# Editing a minibinder against a reverse transcriptase

The target was a reverse transcriptase from Eumetazoa, possibly a single domain of it.

Target sequence: MDLMYERRGFIIAAQDQCIKTNYYRNKILKDGTDPMCRICGKNQETIDLVSGCSELSKTEYIHRHNKAAAYLHWAICKHYNIEVKDKYYEHEPSTVEDNEEATIMWDMPIQTDREIKANRPDIVVKNKKEKTCLLIDMSIPTERNTSVKTSEKLSKYKDLEIEIQRMWGMKTTTIPVVIGALGLIKKGMEKYVKKIPGNIRVQEIQKVALLGPAHILRRALSIK

Starting binder: DERLNEVTLAFAIAIFTGSLGNVEYALREAKQYYRETDDPDNKDLLQFQIDILEEILSLIRARQ

Computed backbone of the complex, before any changes:
Amino acid sequence: MDLMYERRGFIIAAQDQCIKTNYYRNKILKDGTDPMCRICGKNQETIDLVSGCSELSKTEYIHRHNKAAAYLHWAICKHYNIEVKDKYYEHEPSTVEDNEEATIMWDMPIQTDREIKANRPDIVVKNKKEKTCLLIDMSIPTERNTSVKTSEKLSKYKDLEIEIQRMWGMKTTTIPVVIGALGLIKKGMEKYVKKIPGNIRVQEIQKVALLGPAHILRRALSIK
Amino acid sequence: DERLNEVTLAFAIAIFTGSLGNVEYALREAKQYYRETDDPDNKDLLQFQIDILEEILSLIRARQ
């Protein structure tokens, strides 16, 4: 099935929803609270358009998630003087990067002495000099789910934190990086991102979340 | 930044609807905040939004 054909159908449906109810836009723009999470079922289709249909959503989520996580990996590698390309969007993370200062693991399970179910954060950063470990895990949920996802990640990796401290003697911290699918940022997320080495810009993560949808619309409009 | 979120929401609505009015509104809001903010990171995100919206606007008008 043609991705552009399905996406065009979503664009038309969203236009009808947004035009008819204007309420969604006024409520979200004025309240400053978690957008979408307080919108009645009448606006649920608008939230689903950001998520897409189940198949489009899976593909779009994977692409956006991977690109955003690759930006983080690029910045971290650059911070530790590991050779990277000039542009983060050309970066292809290696599973392990290691030097005298740090070990950076990408998208791999951590081997542990006892079985731990949640053992695959997106990025693991071992700082050998300070003996610290960062467990970085990213998601791009719908806007109404961003607070829940943040809490889930902190809870999800607690056992792994404890095991890493025991096995490696490293002070371990979980850093959730959660950006809404509309690119919106909840208060407090910049504080988490600041804990990641590499001068990471939340605004760059926001661009990654929006670029896929923008590209799809651009392509749809280019068909005459 | 609450203002940046409002502008970004307008951008997202414009992108997902493809509506001329939504695109024009989002572009006006992004340009206005671009002039008002001194934060270079905010300016960068706003420039990204402006560039995309201007391209989208051109495509919409070419189809009419």
């Amino acid at each position: 099935m043609d991705l552009m054909y399905e996406r065009r159908g979503f664009i038309i449906a969203a236009q009808d929803q947004c035009i008819k109810t204007n309420y969604y836009r006024n409520k979200i723009l004025k309240d400053g609270t978690d957008p979408m999470c307080r919108i009645c079922g009448k606006n649920q289709e608008t939230i689903d358009l950001v998520s897409g249909c189940s198949e489009l959503s899976k593909t779009e989520y994977i692409h956006r998630h991977n690109k955003a996580a690759a930006y983080l990996h690029w910045a971290i590698c650059k911070h530790y003087n590991i050779e990277v390309k000039d542009k983060y969007y050309e970066h292809e993370p290696s599973t392990v990067e290691d030097n005298e200062e740090a070990t950076i693991m990408w998208d791999m399970p951590i081997q542990t002495d006892r079985e731990i179910k949640a053992n695959r954060p997106d990025i693991v950063v071992k700082n050998k000099k300070e003996k610290t470990c960062l467990l970085i895990d990213m998601s791009i949920p719908t806007e109404r789910n961003t607070s829940v996802k943040t809490s889930e990640k902190l809870s999800k990796y607690k056992d792994l934190e404890i095991e890493i401290q025991r096995m490696w003697g490293m002070k371990t911290t979980t850093i959730p990086v959660v950006i809404g699918a509309l690119g919106l940022i909840k208060k407090g997320m910049e504080k988490y991102v600041k804990k990641i080495p590499g001068n990471i810009r939340v605004q760059e993560i926001q661009k990654v979340a929006l670029l896929g949808p923008a590209h799809i619309l651009r392509r749809a409009l280019s068909i005459k | 930044d609450e203002r940046l979120n409002e502008v970004t929401l307008a951008f997202a609505i414009a992108i997902f609807t493809g509506s001329l009015g939504n695109v024009e509104y989002a572009l006006r809001e992004a340009k206005q905040y671009y002039r008002e903010t001194d934060d270079p990171d905010n300016k960068d995100l706003l420039q990204f939004q402006i560039d995309i919206l201007e391209e989208i606007l051109s495509l919409i008008r070419a189809r009419q």

Every structure and outcome below was predicted computationally, and none was tested in the lab.

## The middle of the interface and its charged rim

The first candidate changed I to E at position 15, where binder helix 1 rested against target P213 and A214. This was predicted to be severely damaging. No reliable bound arrangement emerged, probably because a carboxylate is costly to bury against such nonpolar residues.

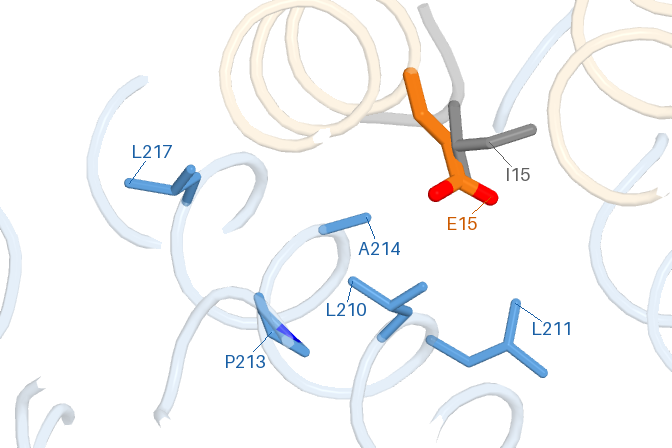
I to E at position 15 near target P213 and A214, with the old side chain gray, the new one orange and target residues blue. Dashes in these pictures mark polar contacts in a single prediction; the discussion ignores those that don't recur across predictions.

On binder helix 3, F to D at position 48 replaced a ring lying against target K207 and L211. The edit was predicted to be deleterious, and the binder could not be placed with confidence. A nearby lysine apparently could not compensate for the lost hydrophobic surface.

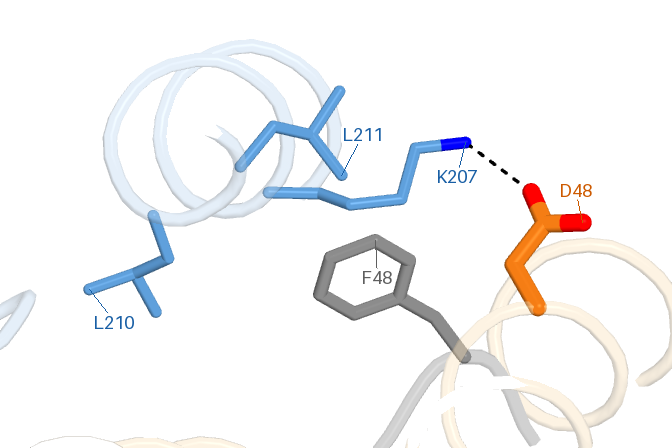
F to D at position 48, with target K207, L210 and L211.

Next came D to E at position 44, whose aspartate formed salt bridges with target R201 and K207 while sitting near the like-charged E204. It was predicted to be damaging. The binder shifted, but glutamate kept the same partners, so the contacts did not explain the loss.

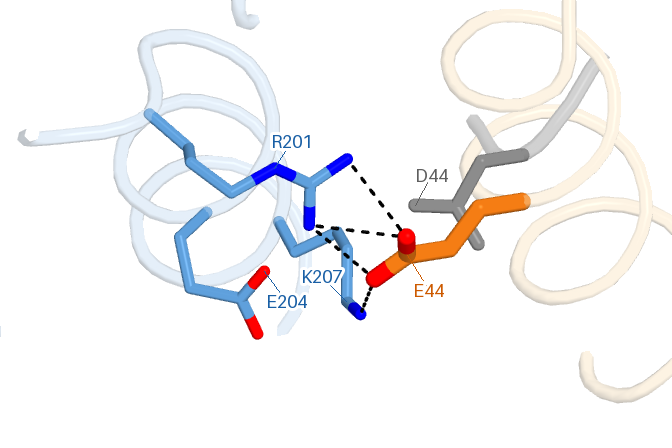
D to E at position 44 beside target R201, E204 and K207.

L to I at position 9 reshaped a side chain touching target L184. The prediction was neutral, and the edit was not kept. Isoleucine still reached L184, which may have sufficed, although binder N5 lost its hydrogen bond to the backbone of target I185.

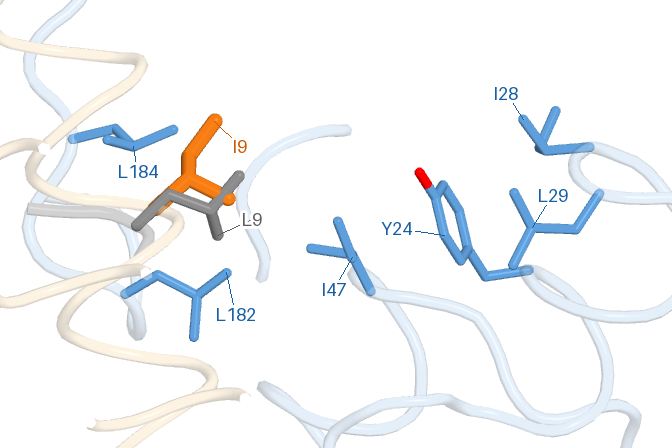
L to I at position 9, with target residues including L182 and L184.

D to F at position 44 put a ring in place of the partner of target R201 and K207. This was predicted to be strongly deleterious, with no dependable placement of the binder. Phenylalanine cannot form salt bridges and likely suited this charged patch poorly.

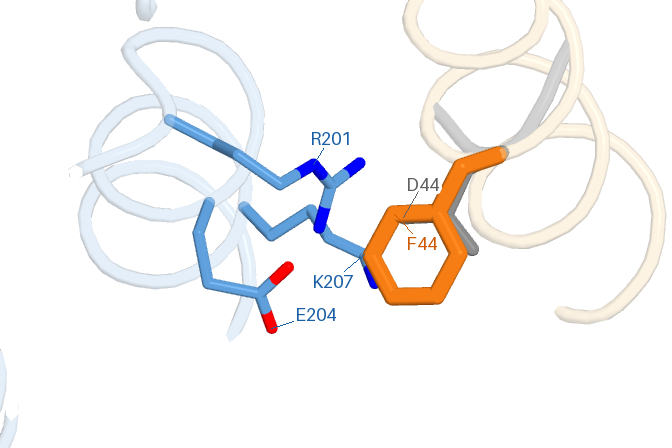
D to F at position 44, overlaid on the earlier design's pose, with target R201, E204 and K207.

F to W at position 48 enlarged the ring facing target K207 and L211. It was predicted to be beneficial, and this candidate replaced the start as the best design so far. In an adjusted pose, tryptophan kept both contacts and added target L210, suggesting that the broader ring covered this helix more fully.

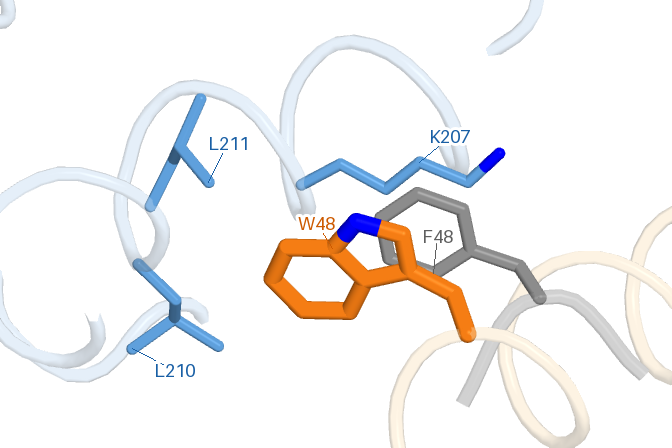
F to W at position 48 against target K207, L210 and L211.

The next candidate paired A to K at position 12, which touched target L182, with L to A at position 45, which touched target Q203 and Q206. Together they were predicted to be severely damaging. No trustworthy complex resulted. Lysine may have crowded a nonpolar site, or alanine may have left a gap, but neither edit was tried alone.

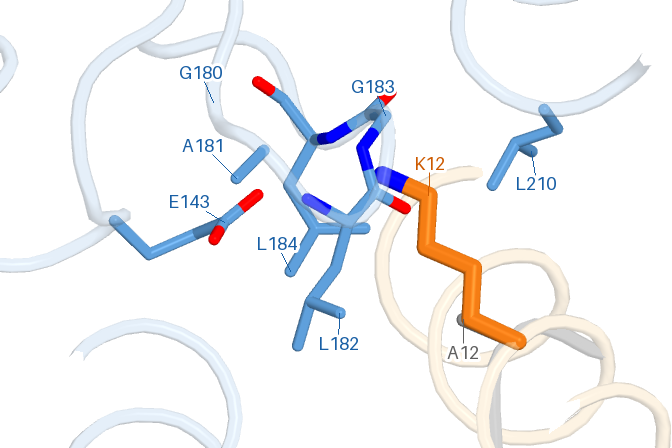
A to K at position 12, overlaid on the earlier design's pose, near target L182, L184 and L210.

Another pair combined A to G at position 12, beside target L182, with I to T at position 52, against target A214. This was predicted to be advantageous, and both edits joined W48 in the best design so far. The new residues only grazed the target, but the binder resettled: its L9 reached target L182 and its L45 reached target K207. Meanwhile, binder T8, D44 and I56 lost their links to target L184, K207 and L221, respectively. Smaller residues may have allowed better seating, though neither edit could be credited separately.

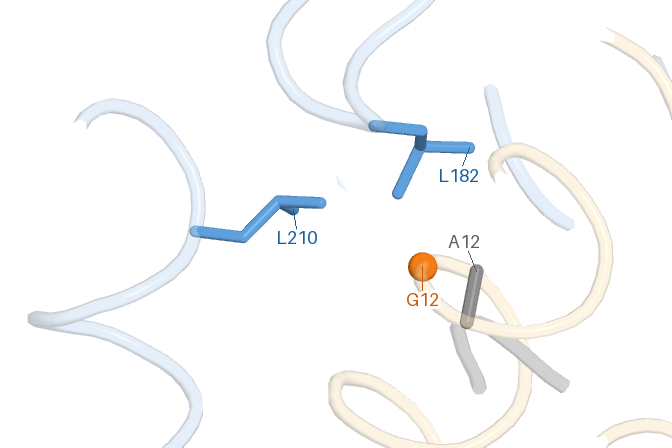
A to G at position 12, with target L182 and L210.

## Along binder helix 3

D to Q at position 41 came with W to M at position 48. The aspartate had touched target Q203 and formed a salt bridge with R201, while the tryptophan by now spanned target K207, L210, L211 and A214. The combination was predicted to be deleterious. Glutamine kept its neighbors without the salt bridge, methionine reached only K207 and L211, and binder D44 switched from R201 to K207. Either edit could have been responsible.

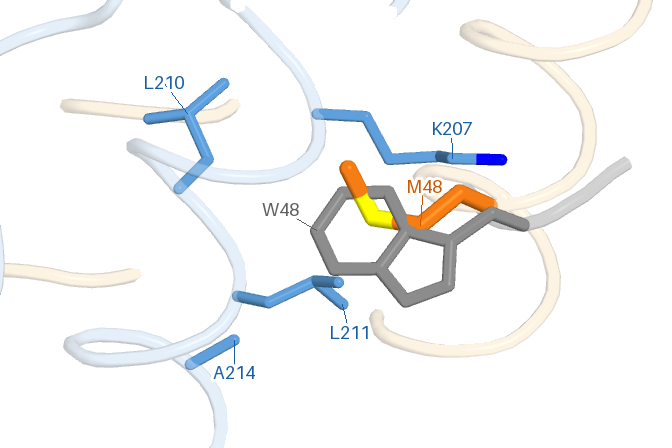
W to M at position 48, with target K207, L210, L211 and A214.

W to L at position 48 altered only the residue spanning that stretch, from target K207 to A214. It was predicted to be highly damaging. Leucine lost L210 and A214, and new contacts at binder I15, D44 and I56 did not make up the difference. This pointed to the value of a broad aromatic surface here.

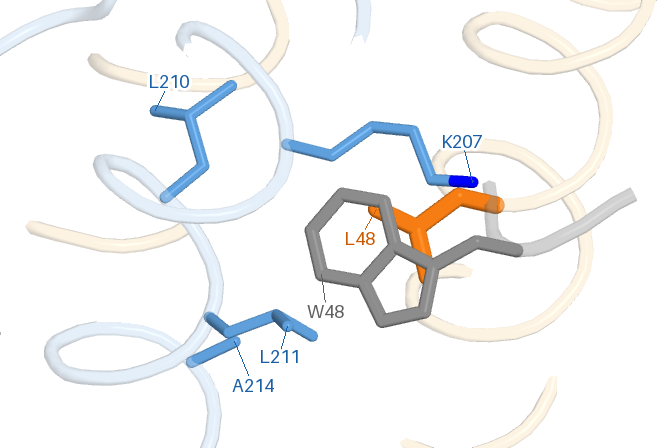
W to L at position 48 facing target K207, L210, L211 and A214.

T to W at position 52 replaced a residue that just brushed target A214 and R218. It was predicted to be tolerated, with no advantage, so threonine stayed. Tryptophan lay against target L211, A214, H215 and R218, and contacts formed elsewhere too. Extra contact alone was evidently not enough.

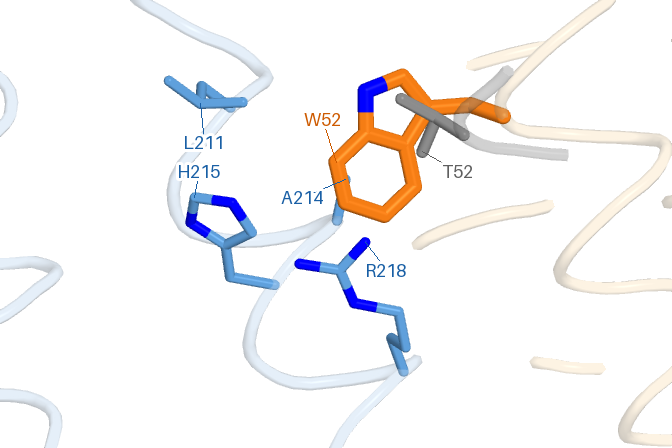
T to W at position 52 among target L211, A214, H215 and R218.

L to N at position 45 placed an amide where leucine met target Q203, Q206 and K207. The predicted effect was neutral, and the edit was left behind. Asparagine touched only Q203 but hydrogen-bonded to its backbone, perhaps offsetting the lost packing.

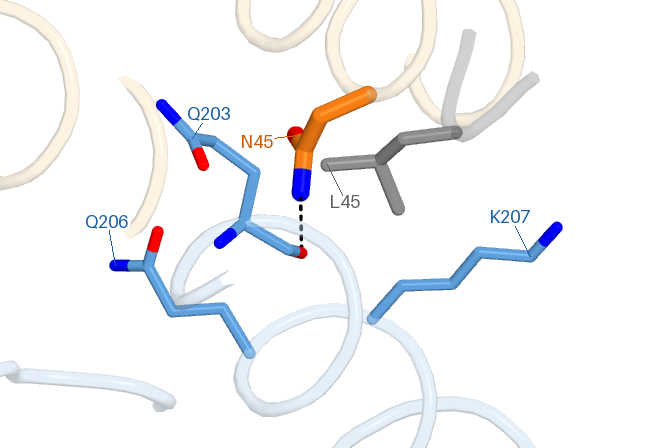
L to N at position 45 beside target Q203, Q206 and K207.

## Binder helix 1 and the target loop

N to L at position 5 replaced a residue that leaned on target L184 and hydrogen-bonded to the backbone of I185. This was predicted to be strongly deleterious. Leucine kept L184 but could not make the bond, and binder L45 slipped off target Q206. The missing bond probably contributed, yet it had also vanished harmlessly with isoleucine at position 9, so it was unlikely to be the whole explanation.

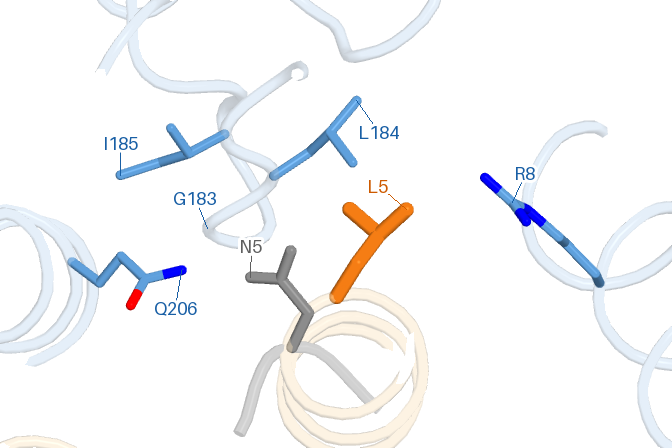
N to L at position 5 near target G183, L184 and I185.

F to R at position 16 exchanged a ring then touching target Y61, L182 and P213. The edit was predicted to be tolerated but was not carried forward. Arginine retained L182 and P213 and hydrogen-bonded to the backbone of target A181, possibly balancing repulsion from target R64.

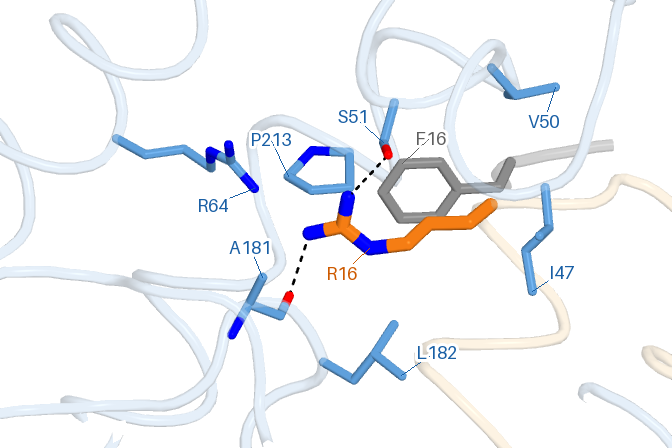
F to R at position 16, with target R64, A181, L182 and P213.

L to A at position 4 trimmed a side chain that only skimmed target Q203 and Q206. It was predicted to be neutral, and leucine remained. Alanine made no consistent contact, suggesting that this position contributed little.

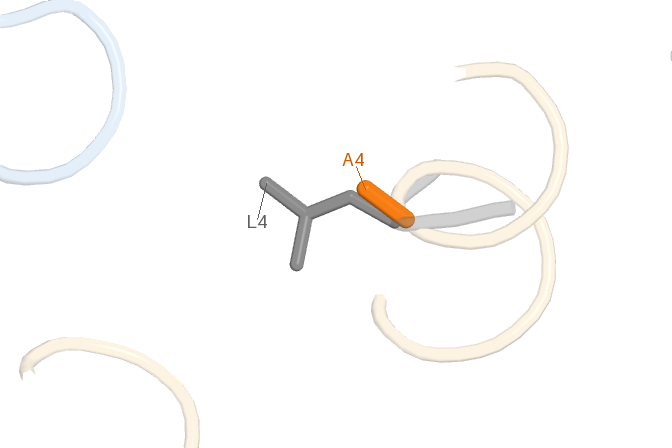
L to A at position 4, with the old binder overlaid on the new pose and no target residue near enough to draw.

## Along the target helix from Q203 to L221

L to F at position 45 introduced a ring where leucine contacted target Q203, Q206 and K207. Predicted to be beneficial, it became part of the best design so far. The pose moved while those partners stayed the same. A flat ring may have fitted their long side chains better, although the contacts alone did not show why.

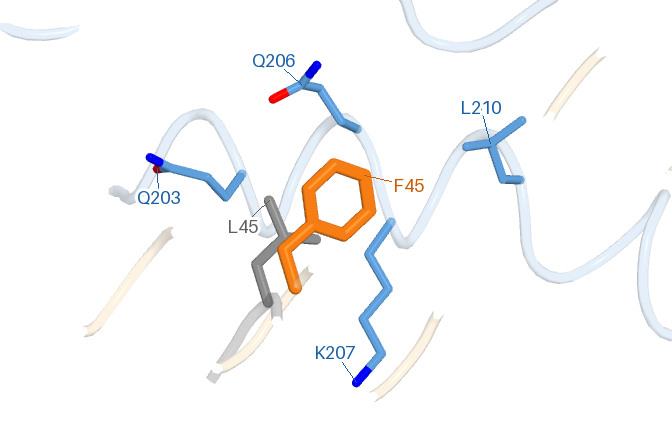
L to F at position 45, with target Q203, Q206, K207 and L210.

I to N at position 15 put an uncharged polar group in place of the isoleucine on target P213 and A214. This was predicted to be severely damaging. Asparagine traded P213 for target L217, and binder D41 lost contact with target Q203. As with glutamate, burying a polar group was the likely cost.

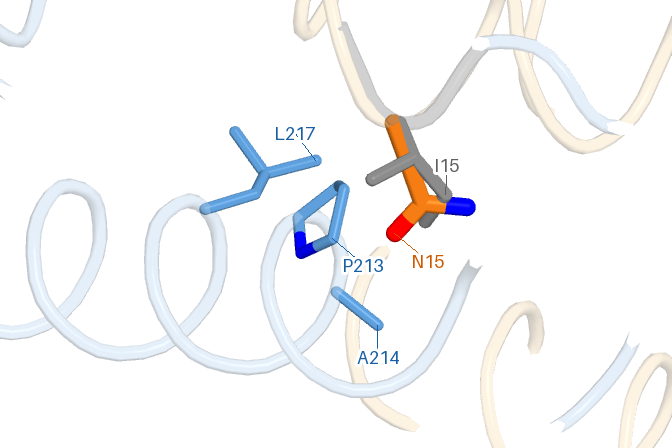
I to N at position 15, with the old binder overlaid on the new pose, near target P213, A214 and L217.

I to V at position 15, again facing target P213 and A214, was combined with R to P at position 63. That arginine had touched target L221 and hydrogen-bonded to the backbones of L221 and I223. The pair was predicted to be deleterious and was dropped. Valine kept both partners, proline made no lasting contact, and binder F16 lost target V50. Proline, which also disrupts helices, was a plausible cause, but valine could not be cleared.

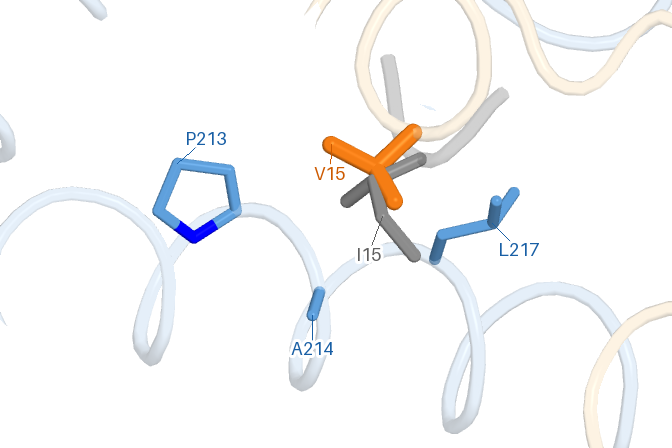
I to V at position 15 beside target P213, A214 and L217.

## The interface as a whole

The best design overall carried G12, F45, W48 and T52. Together, these edits were predicted to be highly advantageous over the start, with a confidently modelled interface.

Final binder: DERLNEVTLAFGIAIFTGSLGNVEYALREAKQYYRETDDPDNKDFLQWQIDTLEEILSLIRARQ

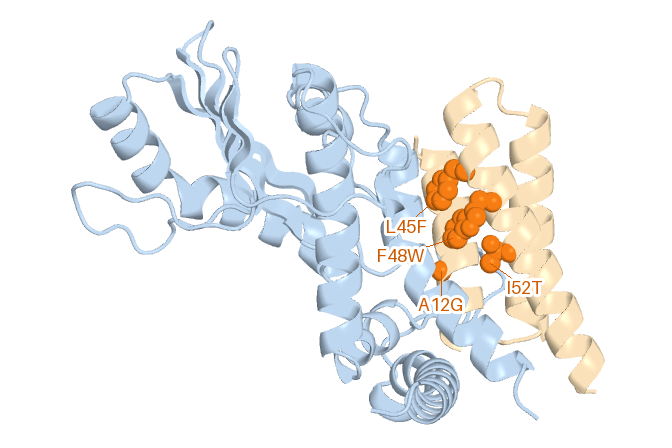
The final complex, with the target pale blue, the binder pale orange and side chains that differ from the start as orange spheres.

The predictions favored a binder that covered the target's Q203 to L221 helix with nonpolar side chains: tryptophan at position 48, phenylalanine at 45 and isoleucine at 15. Small residues at 12 and 52 helped as a pair, while positions 4, 9, 16 and 52 each tolerated a substitution.

Around that core, they favored asparagine at 5, facing the target loop's backbone, and aspartate at 44, even though its salt bridges were absent from the final complex. Binder D41 and R63 supplied polar contacts at either end, with support only from paired edits. The changes to avoid were polar residues at 15, nonaromatic residues at 48, hydrophobic replacements at 5 or 44, and lysine at 12 combined with alanine at 45.